Q: The target is the Gag protein of Popillia japonica, possibly just one domain of it: MEFKPQIEQLQGLNNWSRWRRQVELLLQHQEVLDIVKGNKGPPEVPDVKEPDAVKSKYEHDYKIFNKGEALAQLILVSSMNDMNIDLTTATCKSASEIWNKLLSVYEQSSGQRVDLIG

The starting design is this minibinder: QARDRHRRWTRKSIRFLRFLRRLLRRFLYSGDDEFIEIAIELLKEFREEIKKKKKKKKKKKKKKKKKK

In silico complex, binder last:
């Protein structure tokens, strides 16, 4: 099962739902959706007194996380138009910050359907 | 035409974004993830270039206010 590499660029409310669905599927396929949703963060830095095996595992886990974070940001930034990049890039330093900013702009703007729970 | 739009970012920022999009495309086609770590540094540089443009714009506006 192969994903098409063509992702429509986010323009605004008109294509937010379609864009979000496509991007979430890609992020899930690349195993970085949990990073984007903020459910996975960098590994804890080990104490300097920890054994070398613990420090080596940390370095390995950090490299994996860093690569996933980079891929997540690349997917998000590359699939937005310049206006949405301006909204997010100057103030957000992580994929999850970018994602939460987009949700705050577009889910709350279309929020007429959001709050059957409240 | 939207010519005023291209002046919002520097030429360098536009090149960074174009390169980031090319990197993603290459990764999606080939699965070669060797370039992904470079993307972190490019994203940092891109962020700084956008901030520079905002800073220069603010300075220009302040200079205009001092002139009558």

A: All the structures and binding outcomes that follow come from computation, and none is an experimental measurement.

Q: What does I36F+K53R do to the binder?

A: It is predicted to improve binding. In the binder's third helix, Ile36 lies against the target's Lys67, Ala70 and Leu71. Phenylalanine keeps these and also reaches Leu74, plausibly covering more of this hydrophobic patch. Arg53 only grazes the target's Asp86, where lysine had no steady partner. Other contacts shift too, so neither mutation earns sole credit. Both carry forward.

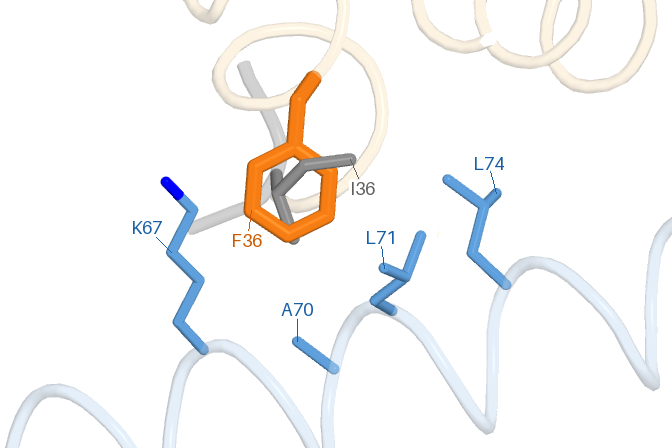
I36F beside target Lys67, Ala70, Leu71 and Leu74, with the old side chain gray, the new one orange and target residues blue. Only one of the repeated predictions is pictured each time, with dashes for its possible hydrogen bonds; the text follows the consensus of the predictions, so the two can differ.

Q: What happens when F27Y+I40V is added?

A: This variant is superior by the score and becomes the best design so far. Tyr27, in the binder's second helix, rests on the target's Leu71 as phenylalanine did. The shorter Val40 trades packing against the target's Ala70 for slight contact with Ala70 and Leu74. These contacts do not explain the gain.

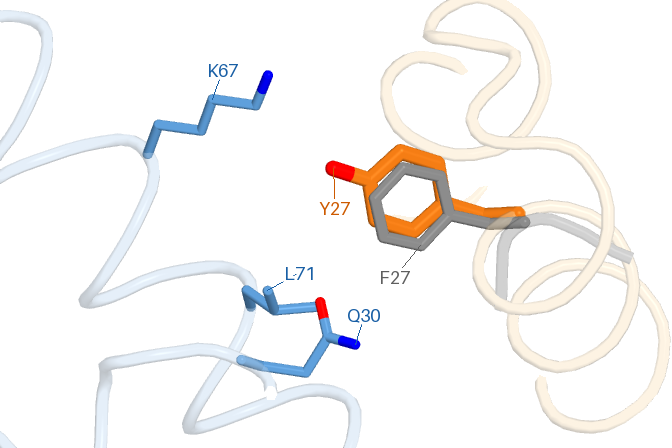
F27Y with target Gln30, Lys67 and Leu71.

Q: How does H6Q+L43F compare?

A: It scores about level and is not kept. Position 6, in the binder's first helix, has no steady target contact either way. Phe43 covers the same target residues as leucine, Gln73, Leu74 and Val77, so this site seems to accept either large hydrophobic side chain. The binder's Arg47 loses its hydrogen bond to Gln73 at no evident cost.

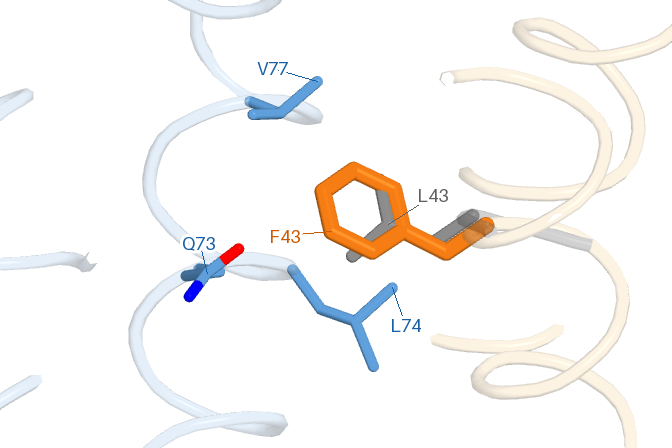
L43F against target Gln73, Leu74 and Val77.

Q: And Y27F+R47L?

A: The pair is predicted to destabilize the complex and is dropped. Phe27 still meets the target's Leu71. Arg47, in the binder's third helix, hydrogen-bonds to the target's Gln73 and the backbone of Thr89 and Cys92, whereas leucine can only lean on Thr89. The binder's Trp9 also loses its packing against target Asp82 and Ile85. The cost could lie with either mutation.

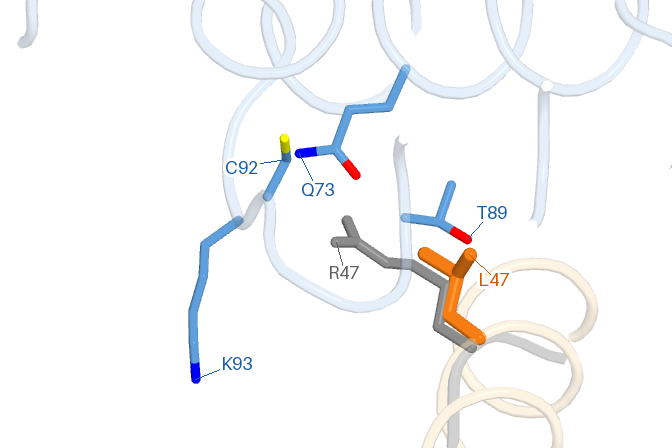
R47L near target Gln73, Thr89, Cys92 and Lys93.

Q: What about D33S+R47K?

A: Predicted binding hardly changes, so the best design so far stands. Serine gives up the salt bridge from the binder's Asp33 to the target's Lys67. Lys47 retains the hydrogen bond to target Gln73 and the packing on Thr89, but not the backbone bonds. Neither the bridge nor those bonds appear essential.

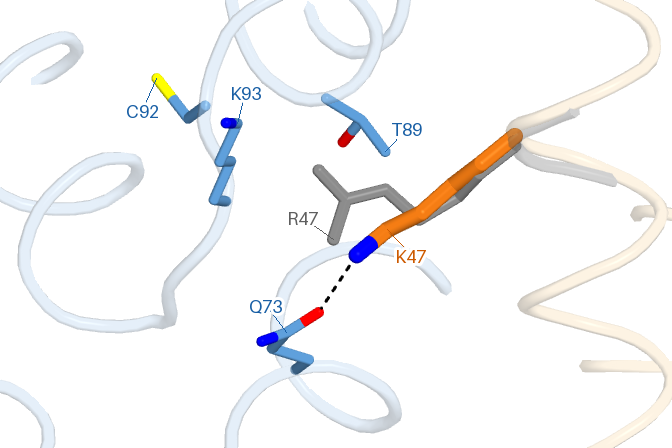
R47K near target Gln73, Thr89, Cys92 and Lys93.

Q: How does L20F+R21V fare?

A: It is predicted to impair binding severely and is discarded. In the binder's second helix, Leu20 sits on the target's Leu74, while Arg21 lies against Gln9 and Ser78 and hydrogen-bonds to Gln9 and the backbone of Ser78 and Met80. Valine's side chain cannot form such bonds, and phenylalanine might crowd its site. The variant yields no reliable bound structure, so both explanations are inferences.

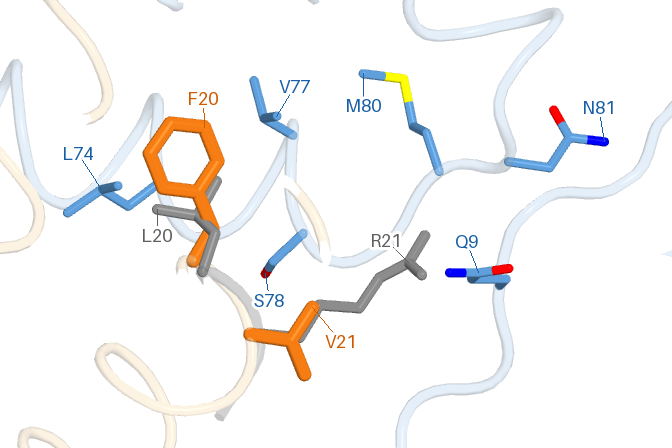
L20F+R21V amid target Gln9, Leu74, Val77, Ser78, Met80 and Asn81.

Q: What comes of H6N+R47M?

A: The predicted stability stays about the same, and nothing carries forward. Asn6, like histidine, finds no steady partner. Met47 packs against the target's Thr89 without any of arginine's hydrogen bonds. Their loss alone is therefore unlikely to explain Y27F+R47L, where leucine's branched shape or the removal of the tyrosine hydroxyl may matter.

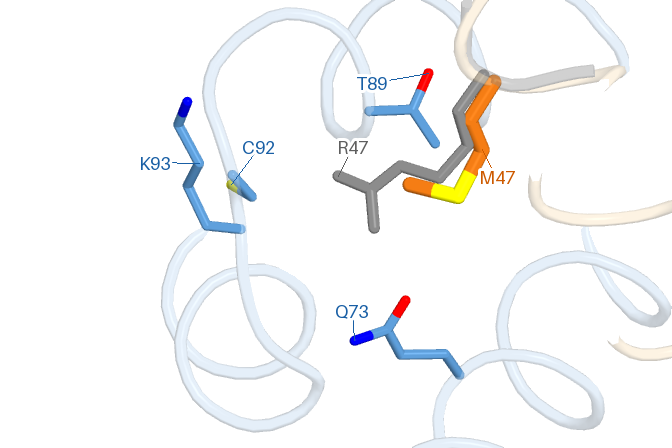
R47M near target Gln73, Thr89, Cys92 and Lys93.

Q: What is the effect of R21L+L28I?

A: It is inferior by the score and is set aside. Leu21 still touches the target's Ser78 but loses all of arginine's hydrogen bonds. Of Leu28's target partners, Pro5, Leu26 and Gln30, isoleucine keeps only Gln30. The binder's Trp9 loses contacts as well. New hydrogen bonds, from binder Thr10 to target Asp82 and from binder Arg25 to the backbone of Pro5, apparently do not compensate.

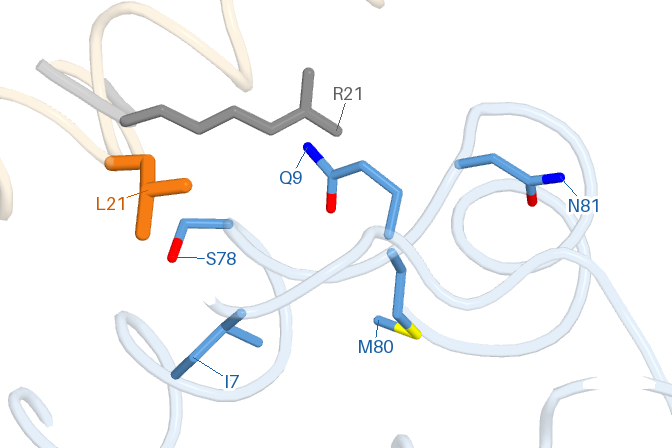
R21L with target Ile7, Gln9, Ser78, Met80 and Asn81.

Q: And L20G+Y29W?

A: The score is roughly unchanged, and the variant is not adopted. Gly20 abandons the target's Leu74, while Trp29 settles on the target's Phe3, where tyrosine only brushed Glu2. The binder's Phe16 gains target Val77, and its Trp9 loses Ile85 and Asp86. Gains may offset losses, but Leu20 does not look indispensable.

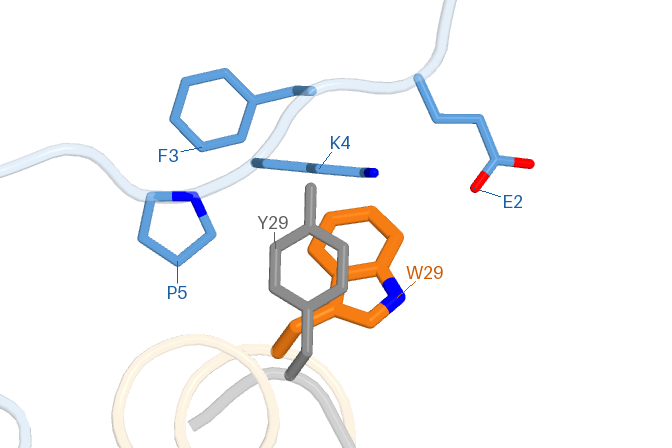
Y29W beside target Glu2, Phe3, Lys4 and Pro5.

Q: What does R8N+R47E do?

A: Binding is predicted to be impaired, so it is rejected. Asn8 loses the salt bridge from the binder's first helix to the target's Asp86. Glu47 keeps only the packing on target Thr89, and its negative charge may suit the nearby backbone carbonyls poorly. The binder's Trp9 also loses contacts with target Asp82, Ile85 and Asp86. These effects cannot be separated.

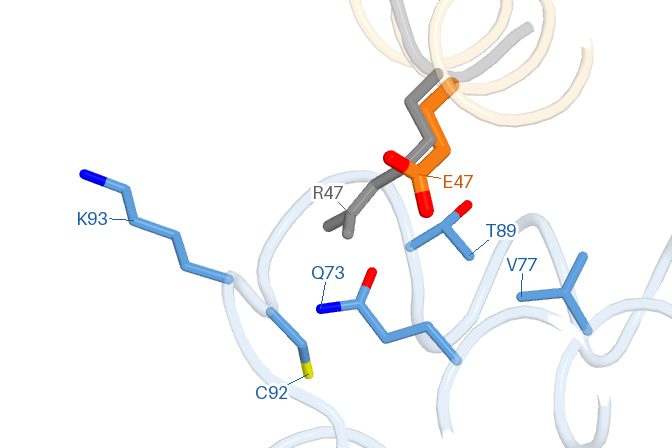
R47E among target Gln73, Val77, Thr89, Cys92 and Lys93.

Q: How about K51R+K54L, further along the binder's third helix?

A: This pair is predicted to stabilize the complex, and both mutations join the best design so far. Lys51 only skims the target's Ala90, whereas arginine packs against Thr89 and hydrogen-bonds to the backbone of Thr89 and Cys92. Leu54 keeps lysine's contact with Ala90, offering it a nonpolar partner. The binder's Arg47 shifts from the backbone of Thr89 to its side chain and also bonds to the backbone of target Lys93. Either mutation could contribute.

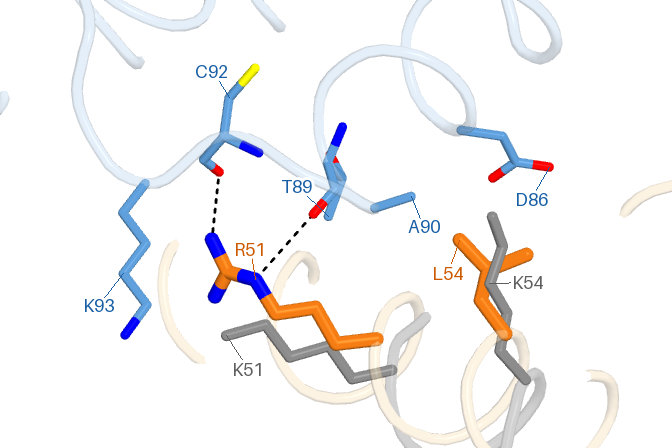
K51R+K54L with target Asp86, Thr89, Ala90, Cys92 and Lys93.

Q: What happens with Y29G+V40A?

A: It makes little difference to predicted binding and is not retained. Gly29 loses the contact tyrosine now makes with the target's Lys4, and Ala40 scarcely reaches the target's Ala70, on which valine rests. Both binder positions appear peripheral.

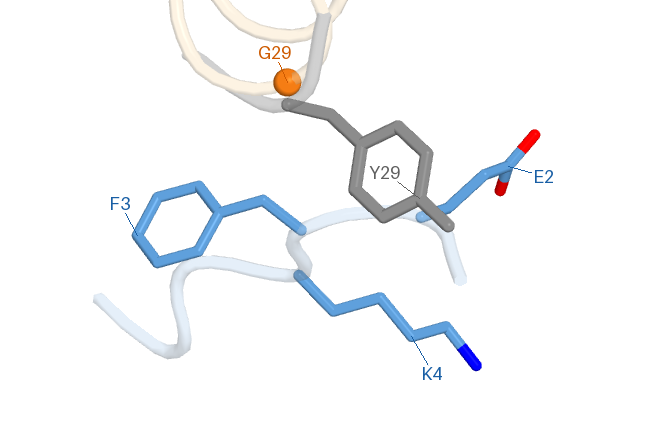
Y29G beside target Glu2, Phe3 and Lys4.

Q: And R21K+V40M?

A: The complex is predicted to be destabilized, and the variant is dropped. Met40 meets the target's Ala70 as valine does. Lys21 preserves the positive charge and the packing on target Ser78, but loses the hydrogen bonds to Gln9 and the backbone of Ser78 and Met80. This suggests that arginine's guanidinium group, with its several donors, matters beyond its charge, though methionine could share the blame.

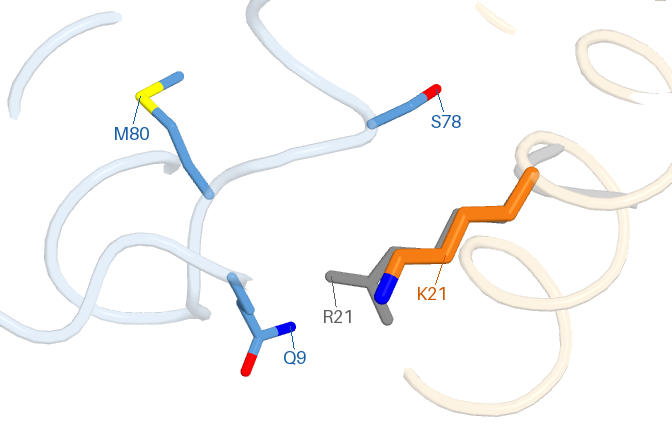
R21K with target Gln9, Ser78 and Met80.

Q: How does Y29R+L54I do?

A: It about ties with the best design so far, which stays. Arg29 lies against the target's Lys4 as tyrosine does. Ile54 keeps the target's Ala90 and adds Asp86, without evident benefit.

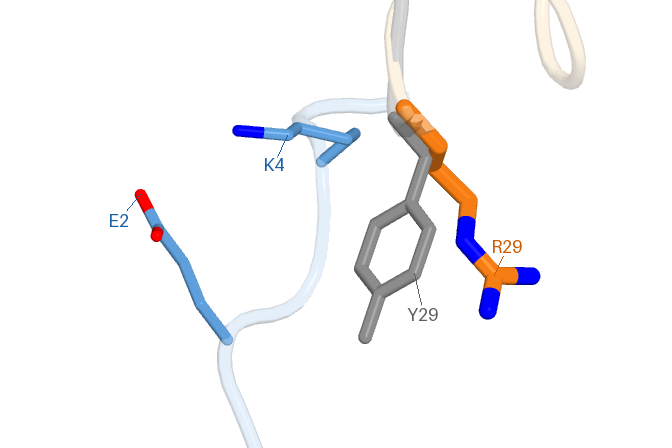
Y29R beside target Glu2 and Lys4.

Q: What about L28A+L43A?

A: It is far inferior by the score and is discarded. The binder's Leu28 covers target Leu26 and Gln30, and its Leu43 covers Gln73, Leu74 and Val77. Alanine is probably too small to fill these spaces. No dependable bound structure emerges, and it is unclear which leucine matters more.

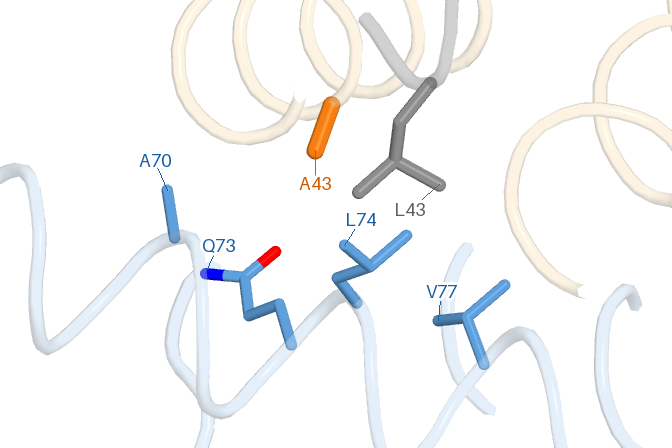
L43A facing target Ala70, Gln73, Leu74 and Val77.

Q: What follows from F36R+R51H?

A: No clear change in stability is predicted, and the pair is not kept. Arg36 loses the target's Ala70 and Leu71 and puts a positive charge near Lys67. His51 exchanges arginine's backbone hydrogen bonds for packing on target Ala90. The contacts do not explain this tolerance, which cautions against crediting the earlier gains to Phe36 or Arg51 alone.

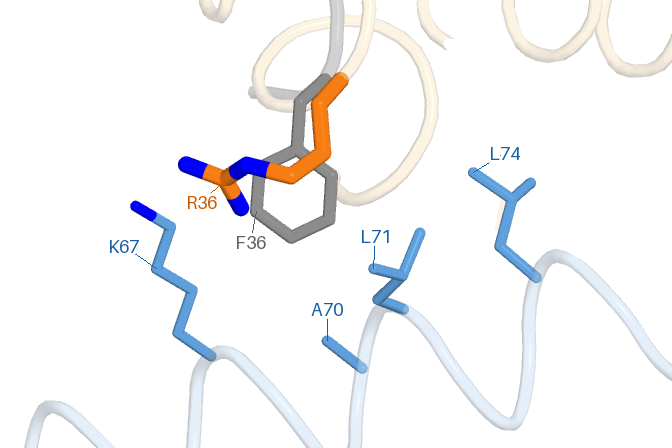
F36R near target Lys67, Ala70, Leu71 and Leu74.

Q: And F46L+E48K?

A: This variant is predicted to improve binding, and both mutations carry forward. Phe46 packs against the target's Ile85, while leucine merely grazes Val77. Position 48 has no steady target contact with either charge. Elsewhere, binder Leu20 gains target Ser78 and binder Phe36 regains Leu74, though Val40 and Arg47 lose contacts. The smaller leucine may let the helices settle differently, but the cause is uncertain.

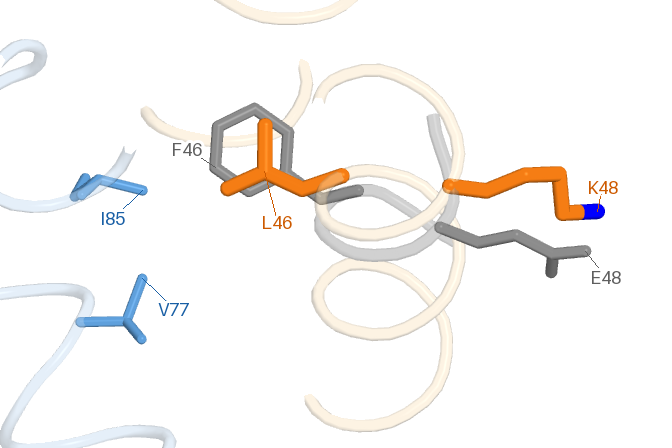
F46L+E48K with target Val77 and Ile85.

Q: What does R5K+A39F do?

A: A large destabilization of the complex is predicted, so it is rejected. Arg5 rests on the target's Asp82, whereas lysine only brushes Gln11, Asn81 and Asp82. Phe39 touches the target's Leu74 as alanine did, but the binder's Phe36 and Leu43 both lose Leu74, and its Leu20 loses Ser78. The bulky ring probably pushes its neighbours off the target.

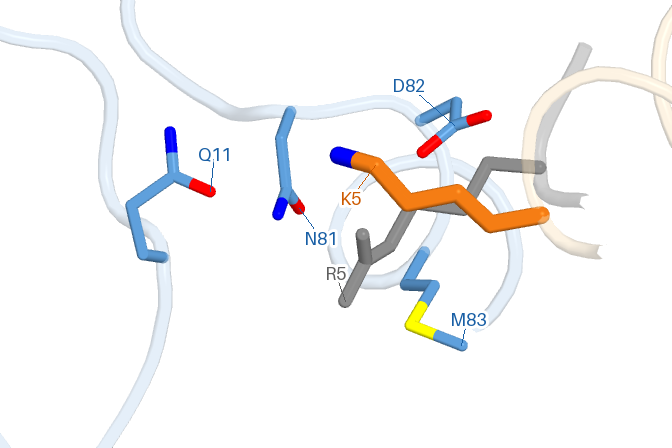
R5K near target Gln11, Asn81, Asp82 and Met83.

Q: And R5M+R8K?

A: Predicted binding is about the same, and the best design so far remains. Met5 leaves the target's Asp82 and lightly touches Met83 and Asp86. Position 8 has no steady contact here as arginine or lysine. Since Arg5 seems replaceable, A39F is the likelier source of the previous loss.

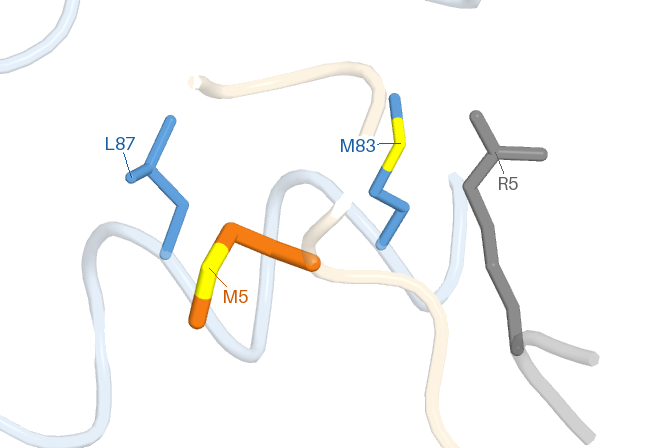
R5M near target Met83 and Leu87, with the old binder laid onto the new pose.

Q: Which design is best overall?

A: The one combining F27Y, I36F, I40V, F46L, E48K, K51R, K53R and K54L. It is far superior to the start by the score, and its interface is predicted with confidence: QARDRHRRWTRKSIRFLRFLRRLLRRYLYSGDDEFFEIAVELLKELRKEIRKRLKKKKKKKKKKKKKK

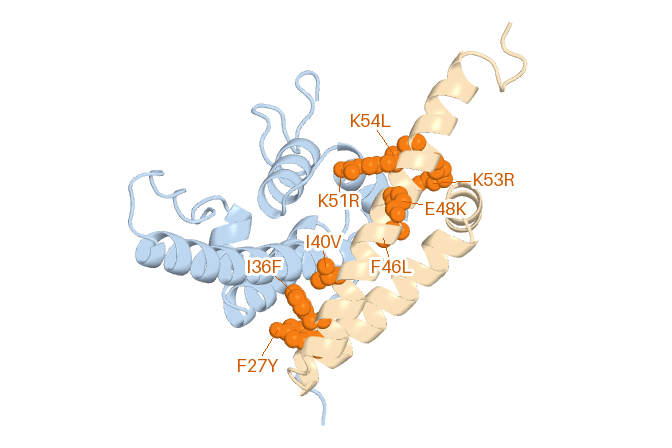
The whole final complex, with the target pale blue, the binder pale orange and side chains that differ from the start as orange spheres.

Q: What does this target want from a binder?

A: The predictions favor hydrophobic cover over the target's Leu71, Leu74, Ile75 and Val77, supplied by the binder's Leu20, Leu24, Tyr27, Phe36 and Leu43 around a small Ala39. Position 43 accepts leucine or phenylalanine, and Leu28 extends the cover to target Leu26. They also favor arginine at binder position 21, bonding to target Gln9 and the backbone of Ser78 and Met80. Every variant replacing it scores worse, although each carries a second mutation.

At the edge, the binder's Trp9 and Leu17 cover target Ile85, and its Arg53 forms a salt bridge with Asp86. Binder position 47, by target Thr89, appears to suit a long, flexible arginine, lysine or methionine, while positions 6, 29 and 40 look permissive. The predictions argue against bulk at 39, shrinking 28 and 43 together, and, more tentatively, leucine or glutamate at 47.